Client: The site on HemG, the oxygen-independent protoporphyrinogen IX oxidase of Patulibacter, mixes greasy side chains with charged and polar ones. How does a 64-residue minibinder cover the former without burying the latter unpaired?

The target: MSEKPCLVLYASNHGHTRKIASRIAQRLRDAQVAVVVTDVVDGVSIDLADYGLVVIGGSVHAGHHQRPLVSWMRQRAEALNARPTAVFSVSLTQSDAGDEGQETAKGYLDALLADSGVRPTRSVRFAGALQYREYNVAIRWIMRRIARKQGLPTDTSHDVDLTDWDDVDRFAEAIGDLVLVAGRVT

The starting binder: NNSLSSSSEQRLLKMSLKPLQAYDRAGAELYRASGGDDDDDDDEEEVEAKQIAAALKAANEVLR

Backbone model:
Amino acid sequence: MSEKPCLVLYASNHGHTRKIASRIAQRLRDAQVAVVVTDVVDGVSIDLADYGLVVIGGSVHAGHHQRPLVSWMRQRAEALNARPTAVFSVSLTQSDAGDEGQETAKGYLDALLADSGVRPTRSVRFAGALQYREYNVAIRWIMRRIARKQGLPTDTSHDVDLTDWDDVDRFAEAIGDLVLVAGRVT
Amino acid sequence: NNSLSSSSEQRLLKMSLKPLQAYDRAGAELYRASGGDDDDDDDEEEVEAKQIAAALKAANEVLR
Repeated sequence: MSEKPCLVLYASNHGHTRKIASRIAQRLRDAQVAVVVTDVVDGVSIDLADYGLVVIGGSVHAGHHQRPLVSWMRQRAEALNARPTAVFSVSLTQSDAGDEGQETAKGYLDALLADSGVRPTRSVRFAGALQYREYNVAIRWIMRRIARKQGLPTDTSHDVDLTDWDDVDRFAEAIGDLVLVAGRVT
Repeated sequence: NNSLSSSSEQRLLKMSLKPLQAYDRAGAELYRASGGDDDDDDDEEEVEAKQIAAALKAANEVLR
């Protein structure tokens, strides 16, 4: 039983990070936590005093997180650092199981936290989706050339979901427990 | 973890990761060098060209 809702604030270019944010919100609601889900573009009017837990997520595009997300976090870093805060970072590179890929994806998350000054209670990285519409015609041409040379289909009409949704659910459960622990102190 | 993709899509993903990672890595390096300021239109065109060149180089290596 929570008196204040959780805020889930996200930045998403093509919808996949929004899907992850919505899944986290649904799992928190299943655990009886009231949740408000907000796109960062609507986040200017947010008063953090209204929320008991803040979950923030964005995605990596062209090697960095969305500038509106970084700016929103930076402007509010002191308030965010004074309360339970969780951060998730979505990237294609997270889908690369190799050590270099994992270190690169970690670097993107570390840069978000350093640039914003936010020190969350918990953070996580998720693999996102391969979304062909994200890339300009030159990059899509390169990818289709690879497909042709390898004898693979060149159909790029749909996204490829790379997300480990069980991992998303585990993260939502873990941050839901933060609300329960905080409630016990009072 | 994700088994919803066809085997052709997973192979294309594996072959495409290096060019796409090269694209992103070039972007991250240029973003850090600019201090996160990317309002200059000329800089955006130069950044994009460097990202595409990095992706093409990586794609050519994958295809050897």

Consultant: We can weigh each candidate against the template, meaning the best design so far. All structures and outcomes here are computed, and no binding has been measured.

Client: Binder Val47, in helix 2, has no steady target contact. Does Val47→Ile cost any binding?

Consultant: No, predicted binding holds. Isoleucine makes no lasting contact either, and the template keeps valine.

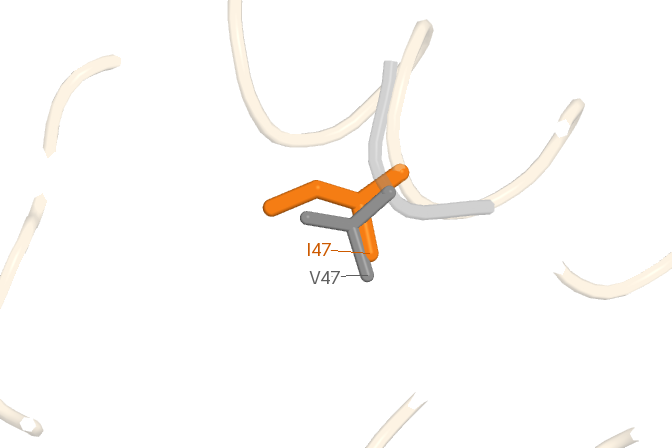
Val47→Ile, with no target residue near enough to draw; close-ups show old side chains in gray, new ones in orange and target residues in blue. Only one of the repeated predictions is pictured each time, with dashes for its possible hydrogen bonds; a bond that most other predictions lack is treated as absent in the text.

Client: Leu20, in binder helix 1, rests against target Leu92, Tyr135 and Met143. Would Leu20→Phe make the binder better?

Consultant: Probably not; it looks worse. The candidate has no reliably predicted placement, so its contacts are unknown. A rigid ring may be too bulky for this hydrophobic pocket. Leucine stays.

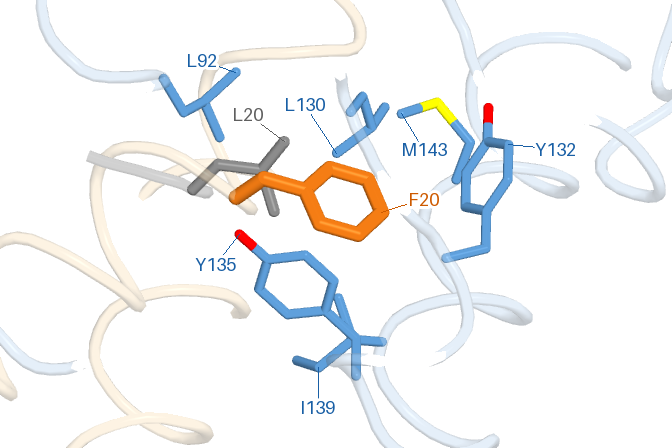
Leu20→Phe amid target Leu92, Tyr135 and Met143.

Client: Pro19, also in helix 1, only grazes target Ile146. Is the Pro19→Val candidate a stronger binder than the template?

Consultant: Yes, it is predicted to be stronger. Valine lies against target Met143 and Ile146. It probably covers this greasy patch better, and it restores the backbone NH that proline denies a helix. This becomes the template.

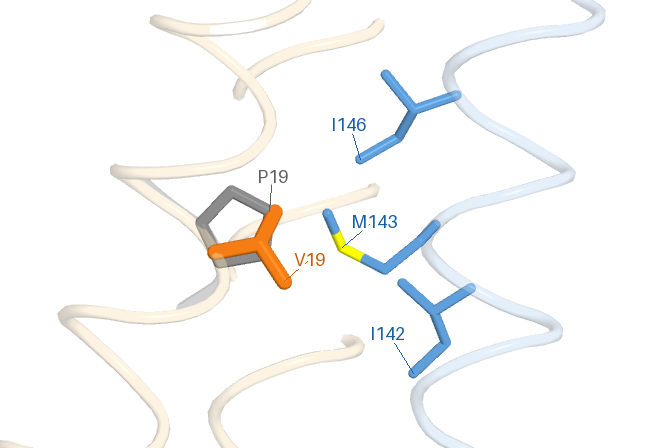
Pro19→Val beside target Ile142, Met143 and Ile146.

Client: Glu44, in helix 2, has no regular partner on the target. Does Glu44→Gln help the binder stick?

Consultant: No, modelled binding stays roughly where it was. Glutamine finds no partner either, so the lost charge seems unimportant. The template is unchanged.

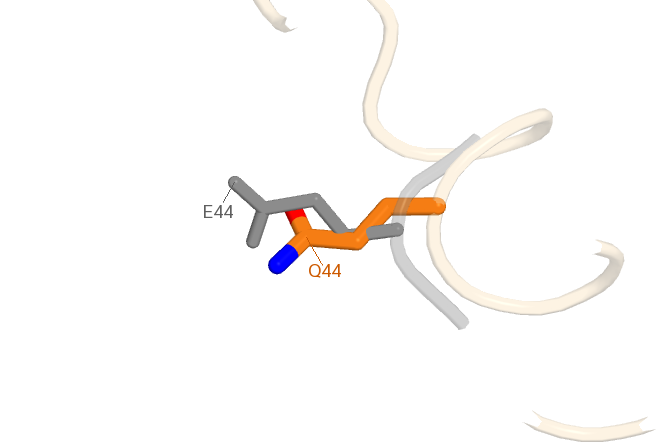
Glu44→Gln, with no target residue close enough to show.

Client: Leu56, in helix 2, leans on target Ile142. What consequence does Leu56→Arg have?

Consultant: Essentially none for predicted binding. Arginine just brushes Ile142, and binder Gln21 loses contact with target Thr93. Position 56 may be exposed enough to accept a charge, but leucine remains.

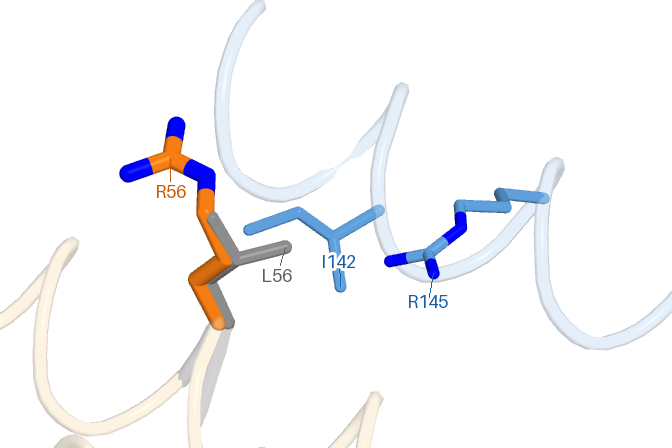
Leu56→Arg near target Ile142 and Arg145.

Client: Tyr31, in helix 1, lies against target His64 and Arg67. Is binding worse or better with Tyr31→Ser?

Consultant: Worse, by prediction. Serine keeps no steady hold on the target, and probably cannot replace the broad surface that the ring offers those side chains. We keep tyrosine.

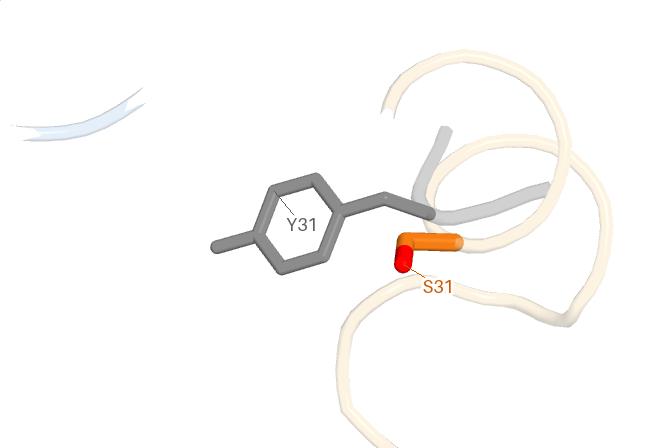
Tyr31→Ser, with the old binder laid onto the new pose and no target residue in drawing range.

Client: Ser16, in helix 1, touches target Met143. Does Ser16→Arg cost us anything?

Consultant: No, it brings a large predicted gain. Arginine packs against target Tyr132 and Met143, and hydrogen-bonds to Tyr132 and the Met143 backbone. Binder Leu13 also shifts from target Leu162 to Val160. Arginine likely suits the spot because its long stem covers nonpolar surface while its tip reaches polar partners. This is the new template.

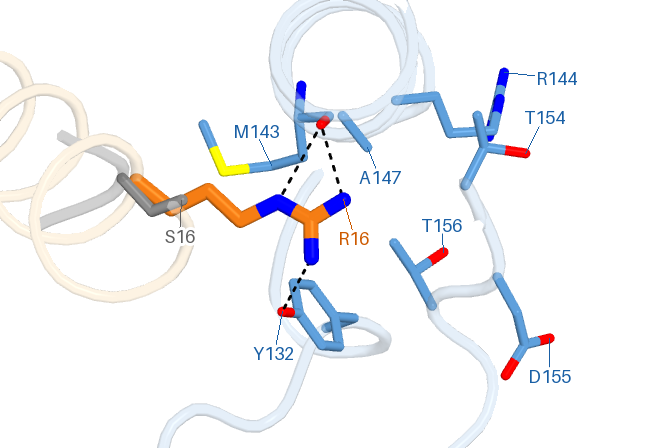
Ser16→Arg among target residues including Tyr132 and Met143.

Client: Binder Leu17 contacts target Leu92 and Leu162; Gln21 touches target Thr93 and hydrogen-bonds to Asp96; Leu63 meets target Ile146 and Lys149. Would Leu17→Lys, Gln21→Arg and Leu63→Phe together improve things?

Consultant: Probably not; the prediction is far worse. Lys17 keeps Leu92 and hydrogen-bonds to target Ser95, Arg21 forms a salt bridge with Asp96, and Phe63 adds target Arg145. Binder Leu13 and Ala59 lose their packing. Placing lysine's charge among leucines could be costly, but no single replacement can be blamed. None is kept.

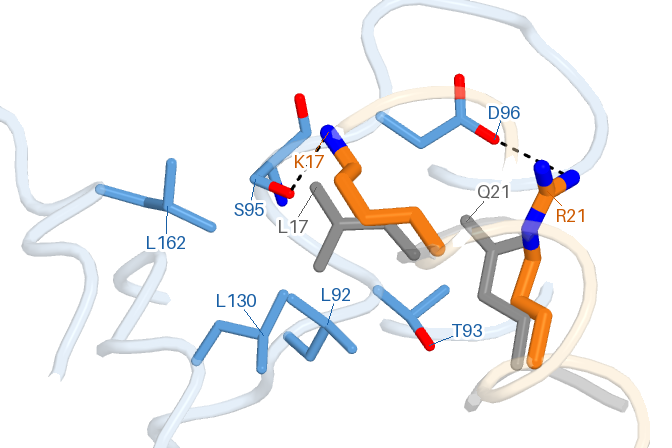
Leu17→Lys and Gln21→Arg near target Leu92, Ser95, Asp96 and Leu162.

Client: Binder Val47 still lacks a steady contact. With Arg16 and Val19 present, is Val47→Ile stronger than the template?

Consultant: No, the two are predicted to be equivalent. Isoleucine again fails to engage the target, so valine stays.

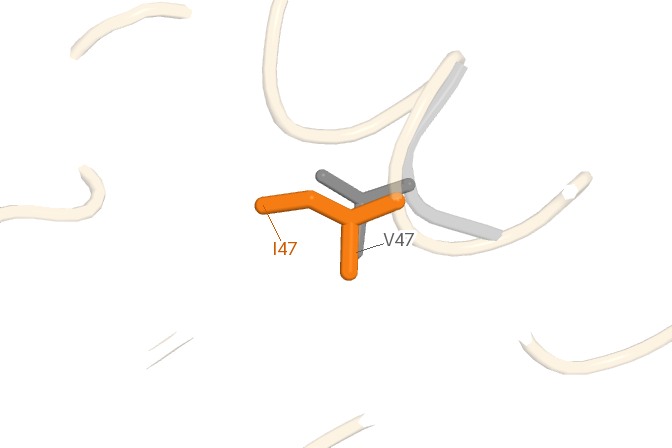
Val47→Ile, with no target residue near enough to appear.

Client: Ile52, in helix 2, sits against target Ala138 and Ile139. Does Ile52→Leu tighten binding?

Consultant: No, expected binding is about the same. Leucine retains only Ala138, while binder Glu48 loses its hydrogen bond to target Asn136 and binder Ala59 leaves target Ile146. Those contacts appear dispensable. The template keeps isoleucine.

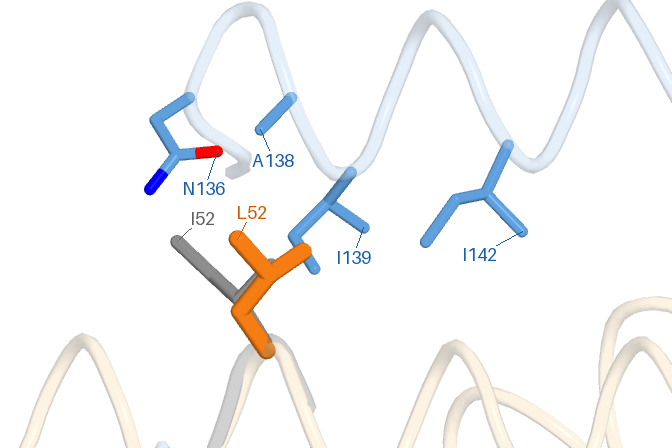
Ile52→Leu beside target Asn136, Ala138 and Ile139.

Client: Along helix 1, Leu13 touches target Val160, Ala28 target Gly63, and Tyr31 target His64 and Arg67. What follows from combining Leu13→Phe, Ala28→Val and Tyr31→Gln?

Consultant: Predicted binding becomes much weaker. Phe13 moves to target Leu130 and Leu162, Val28 stays on Gly63, and Gln31 trades ring packing for a hydrogen bond to Arg67. Binder Leu17 loses Leu162, and binder Asp24 loses its bond to the target Ala62 backbone. Removing the ring may contribute, as the serine result suggests, but the larger side chains could also crowd the helix. The template stands.

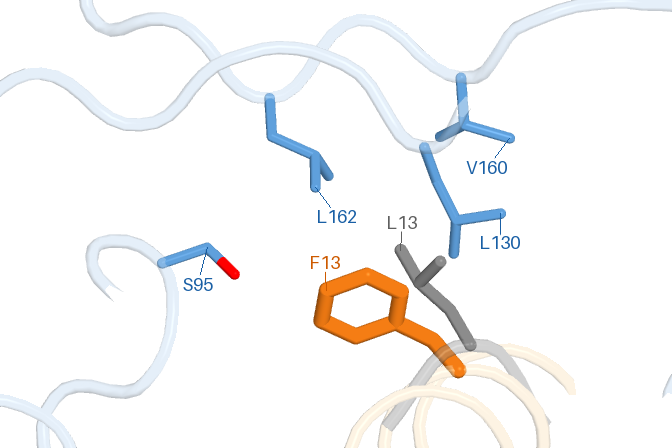
Leu13→Phe near target Leu130, Val160 and Leu162.

Client: Leu4, near the binder's N-terminus, makes no consistent target contact. Is binding worse or better with Leu4→Gly?

Consultant: Neither; the prediction is about the same. Glycine makes none either, and the interface seems not to need this side chain. Leucine remains.

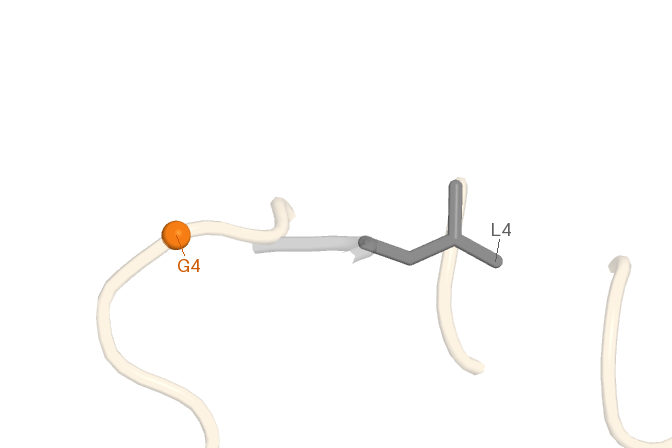
Leu4→Gly, with the old binder overlaid on the new pose and no target residue within drawing range.

Client: Binder Arg16 packs against and hydrogen-bonds to target Tyr132 and Met143. Does Arg16→Met cost any binding?

Consultant: Yes, predicted binding drops. Methionine still touches Met143, but Tyr132 and the hydrogen bonds are lost. Serine is short and polar, methionine long and nonpolar, and both trail arginine, suggesting that reach and a hydrogen-bonding tip are needed together. Arginine stays.

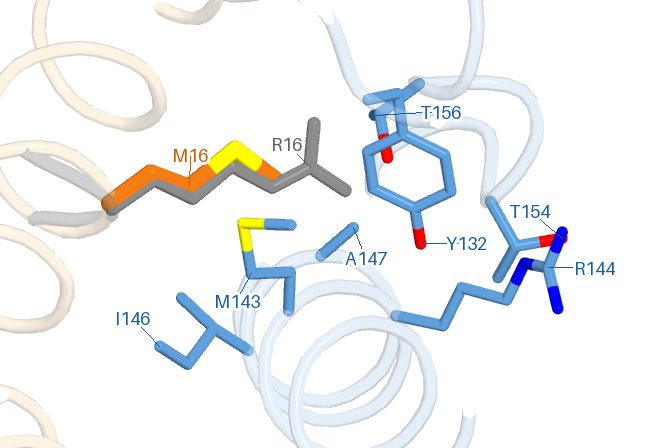
Arg16→Met among target residues including Tyr132 and Met143.

Client: Binder Tyr23 contacts target Ala62, Tyr135 and Ile139; Asp38, in the binder's loop, forms a salt bridge with target Arg67; Leu56 meets target Ile142. Would Tyr23→Phe, Asp38→Leu and Leu56→Phe make a better binder?

Consultant: Probably not; it looks unchanged. Phe23 keeps the same neighbors, Phe56 adds target Trp141, and Leu38 hydrogen-bonds to Arg67 through its backbone. Binder Asp39 takes over the salt bridge, which may cushion the change, though opposing effects could also cancel. None is adopted.

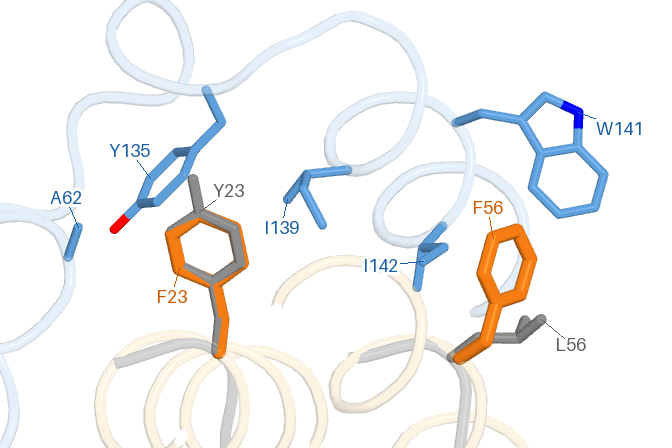
Tyr23→Phe and Leu56→Phe with target Ala62, Tyr135, Ile139, Trp141 and Ile142.

Client: Binder Asp38 pairs with target Arg67, while in helix 2 Glu44 has no steady contact and Gln51 skims target Ala62. Is a candidate with Asp38→Pro, Glu44→Gln and Gln51→Ser stronger than the template?

Consultant: Yes, stronger in the prediction. Pro38 nestles against target Arg67, Val70, Ser71 and Arg74; Gln44 only brushes Arg67, and Ser51 still skims Ala62. Binder Tyr23 and Asp24 gain hydrogen bonds to target His61 and the Gly63 backbone, respectively, while binder Gln21, Glu48 and Ile52 each give up a contact. Proline may stiffen the loop and seat it on the target helix. Glu44→Gln alone was neutral earlier, but nothing isolates the other replacements. All three enter the template.

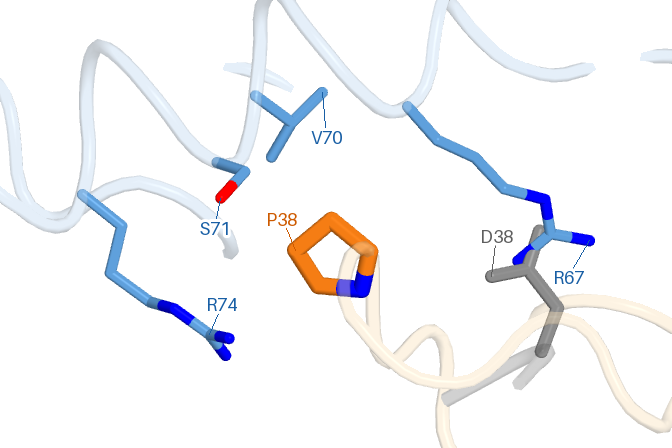
Asp38→Pro beside target Arg67, Val70, Ser71 and Arg74, with the old binder laid onto the new pose.

Client: Asn2, at the start of helix 1, has no stable target contact. Does Asn2→Leu make the binder stick better?

Consultant: No, it makes predicted binding worse, although leucine has no such contact either. Binder Tyr23 loses target His61 and binder Asp24 loses target Tyr108, while Gln21, Glu48 and Ile52 recover their earlier contacts. The contacts don't explain how so remote a change acts. Asparagine stays.

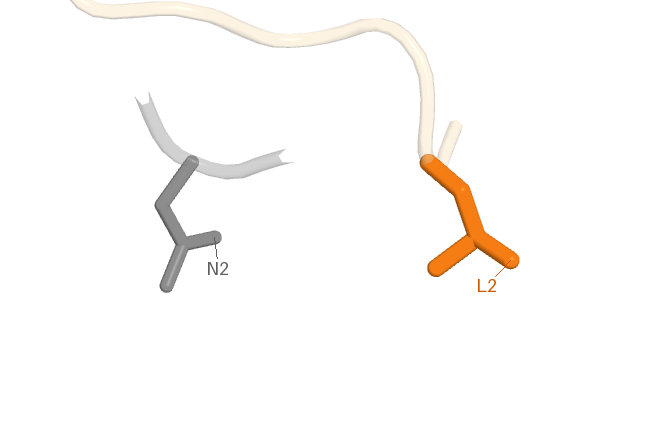
Asn2→Leu, with the old binder superimposed on the new pose and no target residue close enough to draw.

Client: Asp40, in the binder's loop, hydrogen-bonds through its backbone to target Arg67. What consequence does Asp40→Ser have?

Consultant: Modelled binding is about the same. Serine keeps that bond, presumably because it needs no particular side chain, though binder Asp37 loses its own backbone bond to Arg67. The template keeps aspartate.

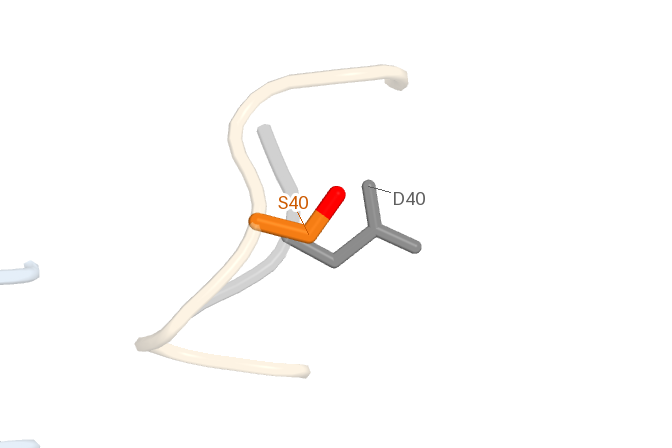
Asp40→Ser, with no target residue drawn.

Client: Which design comes out best overall?

Consultant: The template carrying Ser16→Arg, Pro19→Val, Asp38→Pro, Glu44→Gln and Gln51→Ser. It is predicted to bind far better than the starting design, with a confidently modelled interface.

Its sequence: NNSLSSSSEQRLLKMRLKVLQAYDRAGAELYRASGGDPDDDDDQEEVEAKSIAAALKAANEVLR

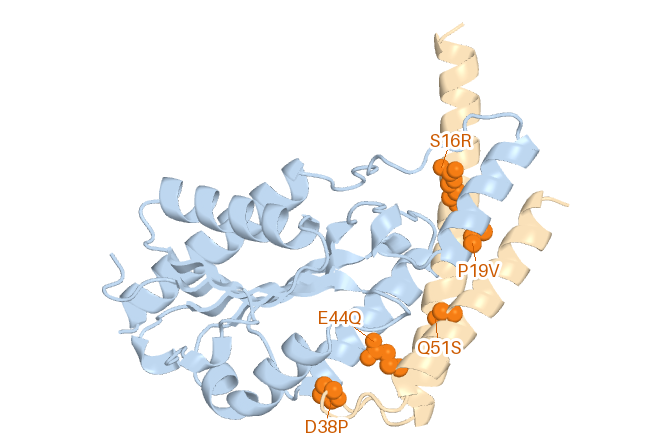
The final complex, with the target in pale blue, the binder in pale orange and side chains that differ from the start as orange spheres.

Client: So what does this target want from a binder?

Consultant: The predictions favor an interface carried by binder helix 1. Position 16 does best with arginine, reaching target Tyr132 and the Met143 backbone. Beside it, they favor valine over proline at 19, leucine at 20 in the pocket around target Leu92, Tyr135 and Met143, and tyrosine at 31 against target His64 and Arg67.

In the binder's loop, the favored design sets Pro38 against the target helix, with acidic neighbors pairing with target Arg67 and Arg74, though proline's own share is uncertain. Helix 2 adds hydrophobic contacts along target Ile139, Ile142 and Ile146, and tolerates the replacements tried at 52 and 56.

The predictions argue against phenylalanine at 20, serine at 31, serine or methionine at 16 and, less explicably, leucine at 2. Lysine at 17 and bulkier residues at 13 and 28 are suspect only as parts of losing combinations. New hydrogen bonds or salt bridges alone do not ensure a predicted gain.